# Shaping a minibinder against an AA1-like domain

A phenylalanine, set in a loop beside a run of largely hydrophobic strand residues, is the most distinctive feature of this binding site. It belongs to an AA1-like domain-containing protein from Hyphomicrobiales, and the sequence here may be just one domain of that protein. The binder is a 71-residue minibinder. All structures and binding effects below are model predictions, and none is an experimental finding.

Target sequence: MKLIASLLASTPLAAMPSLSVHAECRFSPFSFFPDRNDSVRVEVATDTNSFCDNSFREGPGYKFTKISVVSAPPHGIIATLGPMHYAYHALPNFKGTDQYTLKACAVVQGRHGCSTLTYVVTVQ

Starting binder: QKKSEEKEFEFEIGDAKIKVVPKDDKIVIVEVTFSDGTVIRAYIPKENDEKETLKKVFEKIVKEYEKRKKQ

That phenylalanine is the target's F51. The binder's helix meets it with I61 and E64, while R68 forms a salt bridge with the target's D53. The binder's fourth strand runs alongside a target strand, with backbone hydrogen bonds from binder R41 to target T80 and from binder Y43 to target I78.

Every substitution is made in the binder. Each variant is built on and compared with the baseline, the best design up to that point.

## 1. Y to F at position 43

Under Y to F at position 43, the binder's predicted affinity hardly moves. Like the tyrosine, F43 rests against the target's V69 and keeps the fourth strand's backbone hydrogen bond to I78. Only the hydroxyl is removed, so it appears to contribute little. The baseline keeps Y43.

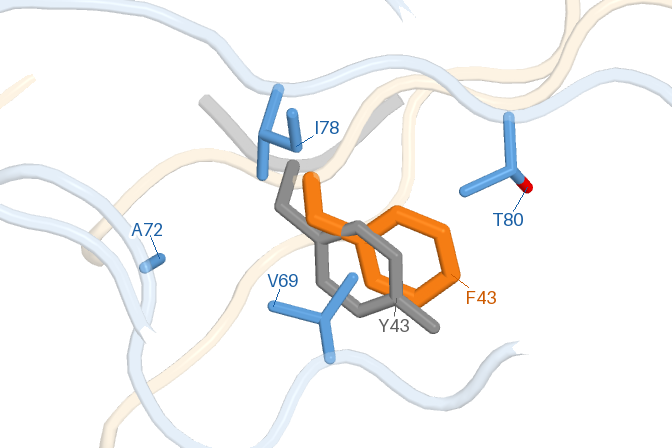
Y to F at position 43 near target V69, A72, I78 and T80, with the old side chain gray, the new one orange and the target's residues blue. These views use one predicted model apiece and draw its polar contacts as dashes; a bond that most other predictions lack is treated as absent in the text.

## 2. V to M at position 57

After V to M at position 57, predicted binding is better than the baseline's. From the helix, valine reaches the target's I77, whereas methionine touches both I77 and L91. Its longer, flexible side chain probably covers more of this hydrophobic patch. M57 is carried forward.

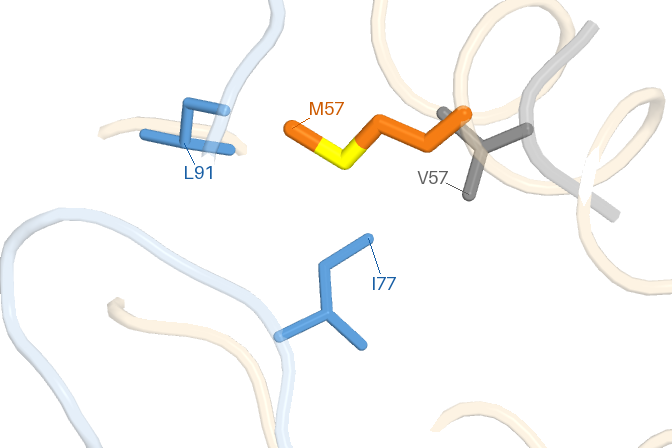
V to M at position 57, with target I77 and L91.

## 3. I to V at position 61

Should the binder carry I to V at position 61, its affinity is expected to rise. Both side chains lie against the target's F51, so the contacts do not explain the gain. Valine is shorter by a carbon and may let the helix settle more comfortably against the ring. V61 joins the baseline.

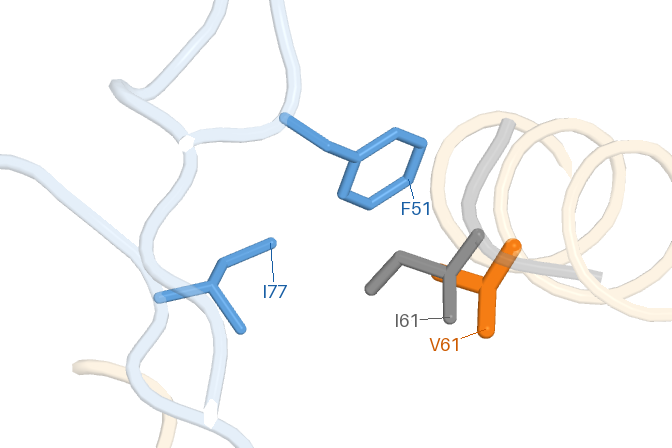
I to V at position 61, with target F51 and I77.

## 4. M to E at position 57

Here is what M to E at position 57 does: it lowers predicted affinity. In the current baseline, M57 touches the target's I77 and P92. Glutamate keeps I77 and adds a hydrogen bond to H89, but gives up P92. Elsewhere, binder T38 loses target L81, and binder K60 loses target F51.

A new hydrogen bond need not be a net gain. Drawing a carboxylate out of water and onto a hydrophobic patch probably costs more than the bond repays. M57 stays.

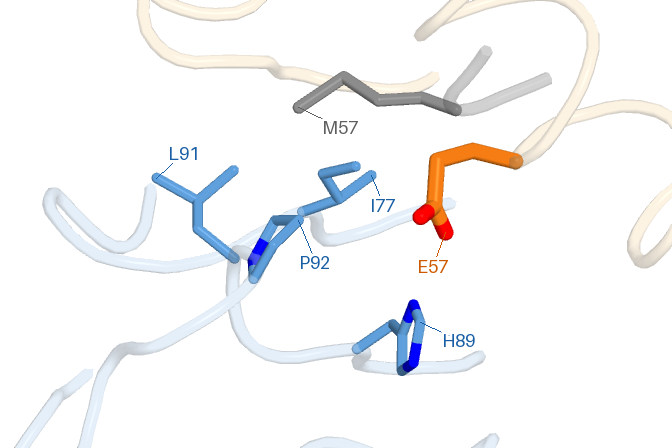
M to E at position 57, with target I77, H89, L91 and P92.

## 5. A to T at position 42 and R to M at position 68

With A to T at position 42 and R to M at position 68, the binder is predicted to hold the target far less firmly. On the fourth strand, T42 meets the target's A79 as alanine does. On the helix, M68 cannot replace the salt bridge to D53 and finds no lasting partner. Binder K60 also loses target F51.

The missing charge pair is a plausible cause, but so is a hydroxyl placed in nonpolar surroundings, and this variant cannot separate them. Neither substitution is kept.

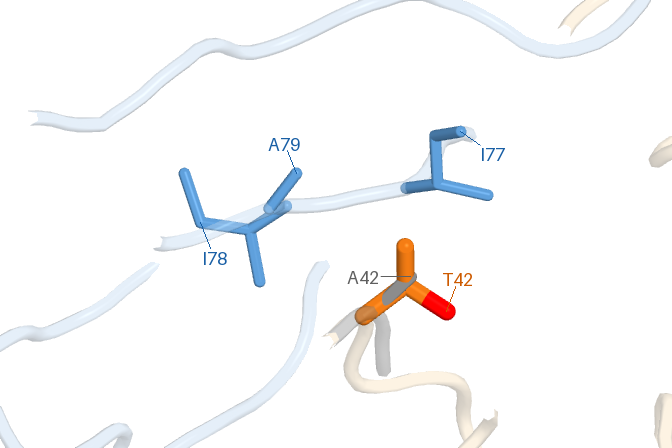
A to T at position 42, with target I77, I78 and A79.

## 6. Y to K at position 43

Under Y to K at position 43, predicted affinity drops steeply. The baseline's tyrosine covers the target's V69 and I78, with a backbone hydrogen bond to I78. The lysine variant cannot be placed reliably on the target, so its contacts are unknown. Since phenylalanine is tolerated, this spot seems to need a broad hydrophobic face, which a slender, charged chain lacks. Y43 remains.

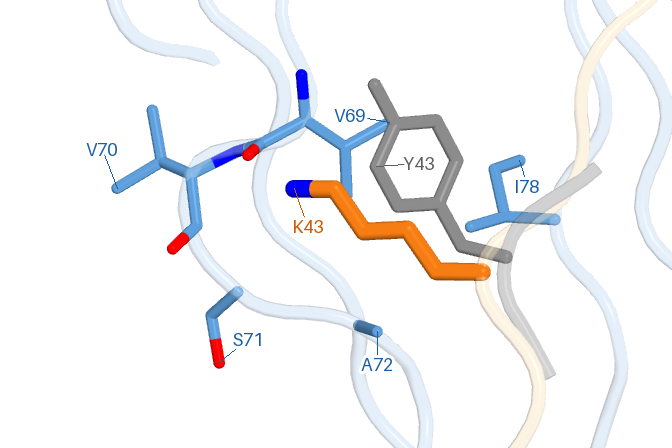
Y to K at position 43, overlaid on the earlier design's bound position, with target V69, V70, S71, A72 and I78.

## 7. N to M at position 48 and V to I at position 62

After N to M at position 48 and V to I at position 62, modelled binding is much worse than the baseline's. Loop residue 48 touches the target's L91 either way, and helix residue 62 has no stable target contact in either form. Binder K60 loses target F51, but that hardly explains so large a fall. Either substitution might disturb the binder's own loop or helix. Both are dropped.

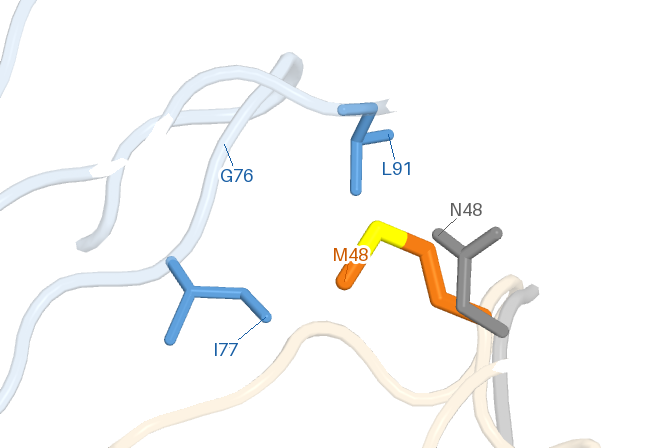
N to M at position 48, with target G76, I77 and L91.

## 8. I to V at position 44 and K to A at position 70

Should the binder carry I to V at position 44 and K to A at position 70, its predicted affinity rises. On the fourth strand, V44 keeps isoleucine's contact with the target's I77. Position 70, at the end of the helix, has no persistent target partner before or after.

The contacts leave the gain unexplained. Valine suits strands and alanine suits helices, but neither can be credited alone. Both enter the baseline.

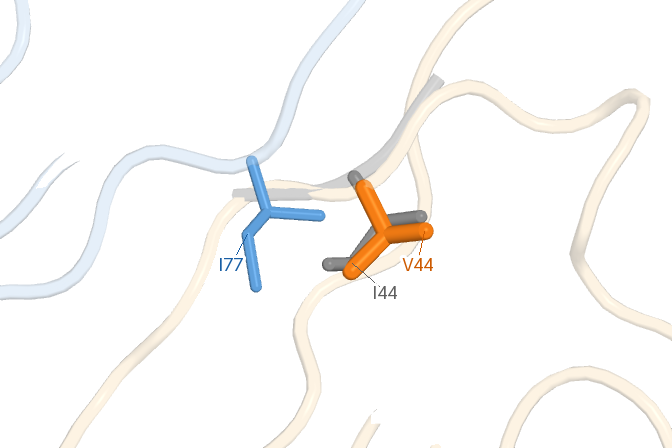
I to V at position 44, with target I77.

## 9. I to V at position 40 and K to E at position 51

Here is what I to V at position 40 and K to E at position 51 do together: they lower predicted affinity. V40, on the fourth strand, still touches the target's L81, though a shorter side chain may cover it less well. The binder's helix residue 51 reverses its charge without engaging the target in either form. Either change could be responsible, and the baseline takes neither.

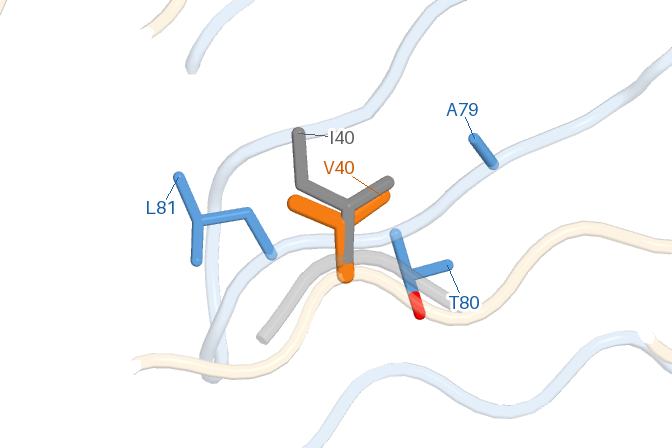
I to V at position 40, with target A79, T80 and L81.

## 10. I to Q at position 40

With I to Q at position 40, the binder is expected to hold the target much more weakly. Isoleucine sits against the target's L81, while the glutamine variant yields no dependable bound arrangement. A polar amide is a poor partner for leucine, and glutamine lacks the branching near the backbone that favors strands. The position apparently needs a hydrophobic side chain, and I40 stays.

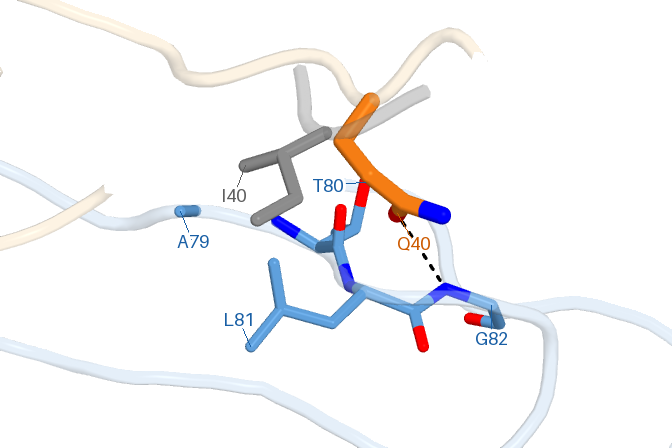
I to Q at position 40, with target A79, T80, L81 and G82.

## 11. M to E at position 57

Under M to E at position 57, now tried on the updated baseline, predicted affinity moves downward. Here methionine's steady partner is the target's P92. Glutamate instead touches I77 and hydrogen-bonds to H89, while binder K60 loses both its F51 contact and its own hydrogen bond to H89.

Glutamate may therefore displace an existing interaction while bringing charge to a nonpolar patch. M57 is retained.

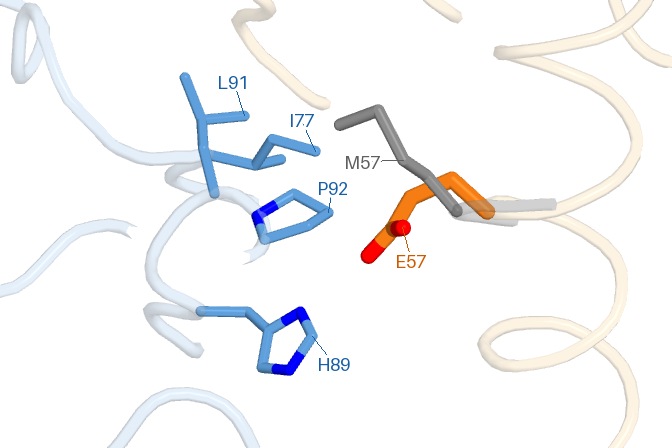
M to E at position 57, with target I77, H89, L91 and P92.

## 12. A to V at position 42 and Y to W at position 43

After A to V at position 42 and Y to W at position 43, computed binding is better than the baseline's. V42 keeps the target's A79 and also reaches I77. W43 preserves what tyrosine has in this baseline: contact with V69, A72 and I78, and the backbone hydrogen bond to I78.

Neighboring strand residues point in opposite directions, so the pair plausibly adds hydrophobic coverage on both faces of the sheet. Their separate shares are unknown. Both are carried forward.

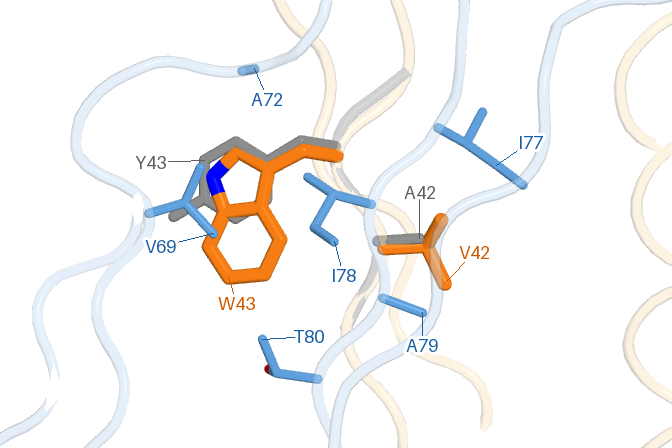
A to V at position 42 and Y to W at position 43, with target V69, A72, I77, I78, A79 and T80.

## 13. R to E at position 41

Should the binder carry R to E at position 41, its affinity is predicted to fall sharply. The backbone hydrogen bond to the target's T80 survives, although binder T38 loses target L81. A residue that binds through its backbone can still have a side chain that matters. The charge reversal may upset local electrostatics or the binder's own sheet, but the contacts do not settle this. R41 stays.

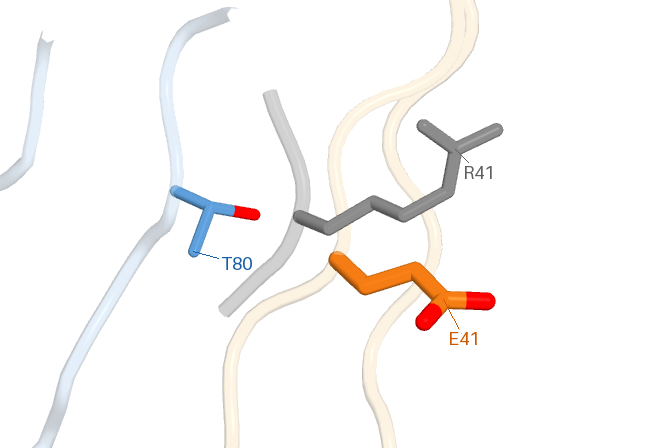
R to E at position 41, with target T80.

## 14. K to L at position 23 and R to E at position 41

Here is what K to L at position 23 and R to E at position 41 do: they reduce predicted affinity. Position 23, on the second strand, has no lasting target contact either way, and E41 keeps the backbone bond to the target's T80.

The fall is milder than with E41 alone, so L23 may compensate indirectly. Binder T38 keeps its contact this time, which suggests that losing it is not the whole cost of E41. Neither substitution is adopted.

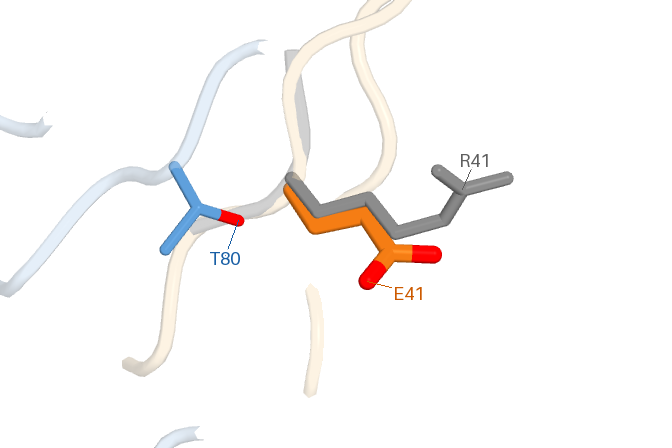
R to E at position 41, with target T80.

## 15. I to T at position 27

With I to T at position 27, the modelled binder holds the target about as firmly as before. From the third strand, isoleucine leans on the target's A72, which the smaller, more polar threonine only grazes. This contact therefore seems peripheral. The baseline keeps I27.

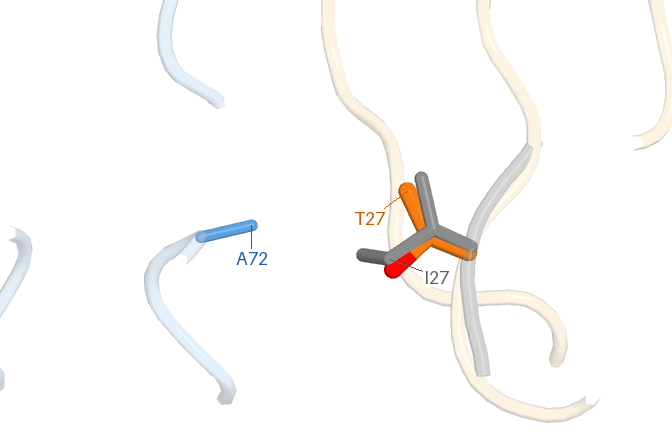
I to T at position 27, with target A72.

## 16. I to V at position 40 and R to E at position 41

Under I to V at position 40 and R to E at position 41, predicted affinity moves far downward. V40 still meets the target's L81 and E41 still bonds to the T80 backbone, but binder M57 loses target I77. Since E41 alone produces a large fall, this variant says little about valine. Both are discarded.

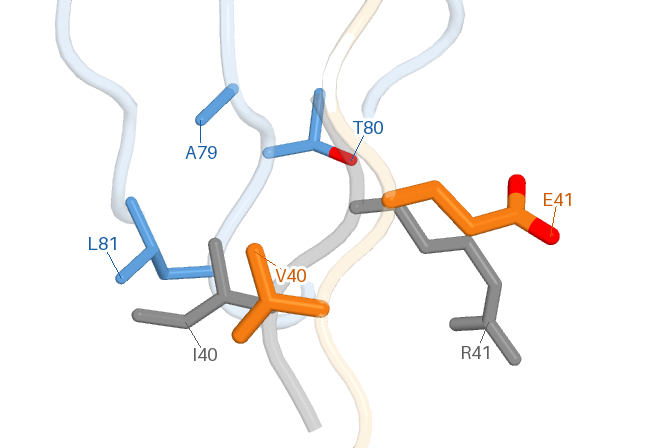
I to V at position 40 and R to E at position 41, with target A79, T80 and L81.

## 17. P to I at position 22 and I to V at position 40

After P to I at position 22 and I to V at position 40, predicted binding is far worse than the baseline's. Second-strand residue 22 has no stable target partner in either form, and V40 retains the target's L81.

The binder shifts on the target, however. Its V39 gains a backbone hydrogen bond to target G82, and its P45 gains contact with P74 and G76. Meanwhile, binder I27, T38 and V42 lose target A72, L81 and I77, respectively. Removing proline's backbone constraint or shortening residue 40 could underlie the shift. Neither change is kept.

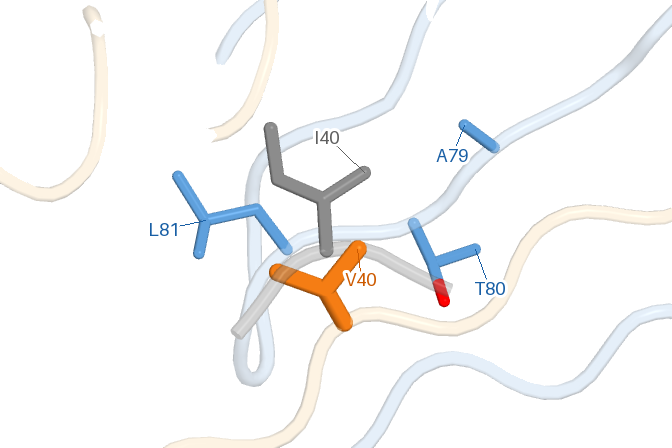
I to V at position 40, with target A79, T80 and L81.

## 18. E to I at position 8 and R to E at position 41

Should the binder carry E to I at position 8 and R to E at position 41, its affinity is expected to drop greatly. Loop residue 8 does not steadily engage the target in either form. E41 keeps the backbone bond to the target's T80, and binder T38 loses target L81. This resembles E41 alone, with no sign that I8 compensates. The baseline is unchanged.

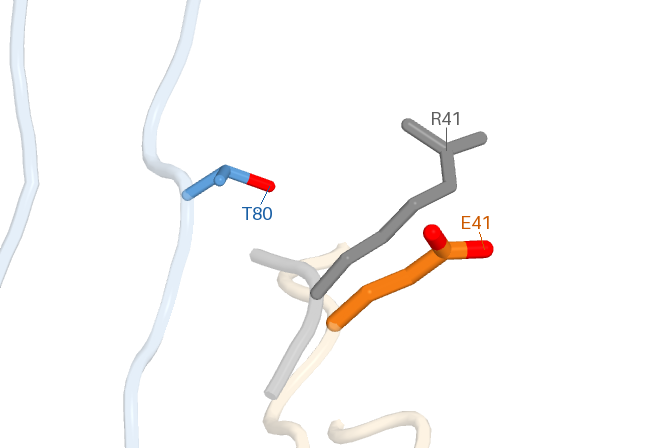
R to E at position 41, with target T80.

## The best design

Variant 12 is the best overall. It differs from the start by V42, W43, V44, M57, V61 and A70. Its predicted binding is far better than the starting binder's, and its interface is modelled with confidence.

Final binder: QKKSEEKEFEFEIGDAKIKVVPKDDKIVIVEVTFSDGTVIRVWVPKENDEKETLKKMFEKVVKEYEKRKAQ

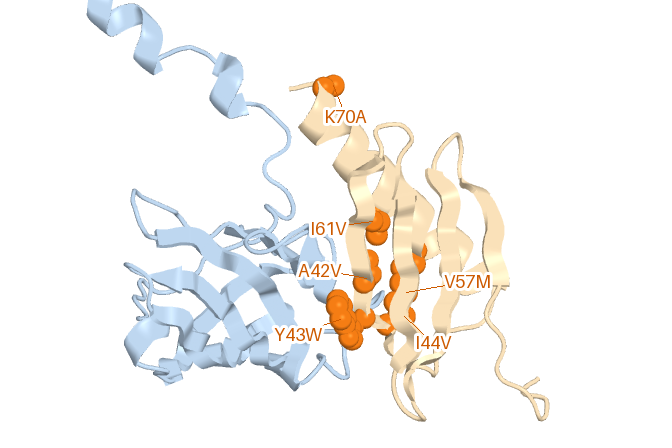
The whole final complex, with the target pale blue, the binder pale orange and the side chains that differ from the start as orange spheres.

## What this target wants from a binder

The predictions favor a strand that pairs with the target's backbone at I78 and T80 and covers the nearby hydrophobic side chains. Binder position 40 does best with isoleucine against L81, and position 43 with an aromatic ring over V69, A72 and I78. Valines at 42 and 44 fit against I77, although each is tested only alongside another substitution. Arginine is preferred to glutamate at 41, while position 27 appears forgiving.

On the helix, the predictions favor methionine at 57, near the target's I77, and a compact valine at 61, against F51. The best design also retains E64 against F51, K60 bonded to target N49 and H89, and R68 paired with target D53, though their individual worth is not isolated.

The clearest things to avoid, by these predictions, are glutamine at 40, lysine at 43, and glutamate at 41 or 57. Valine at 40 also warrants caution, since every combination containing it fares worse.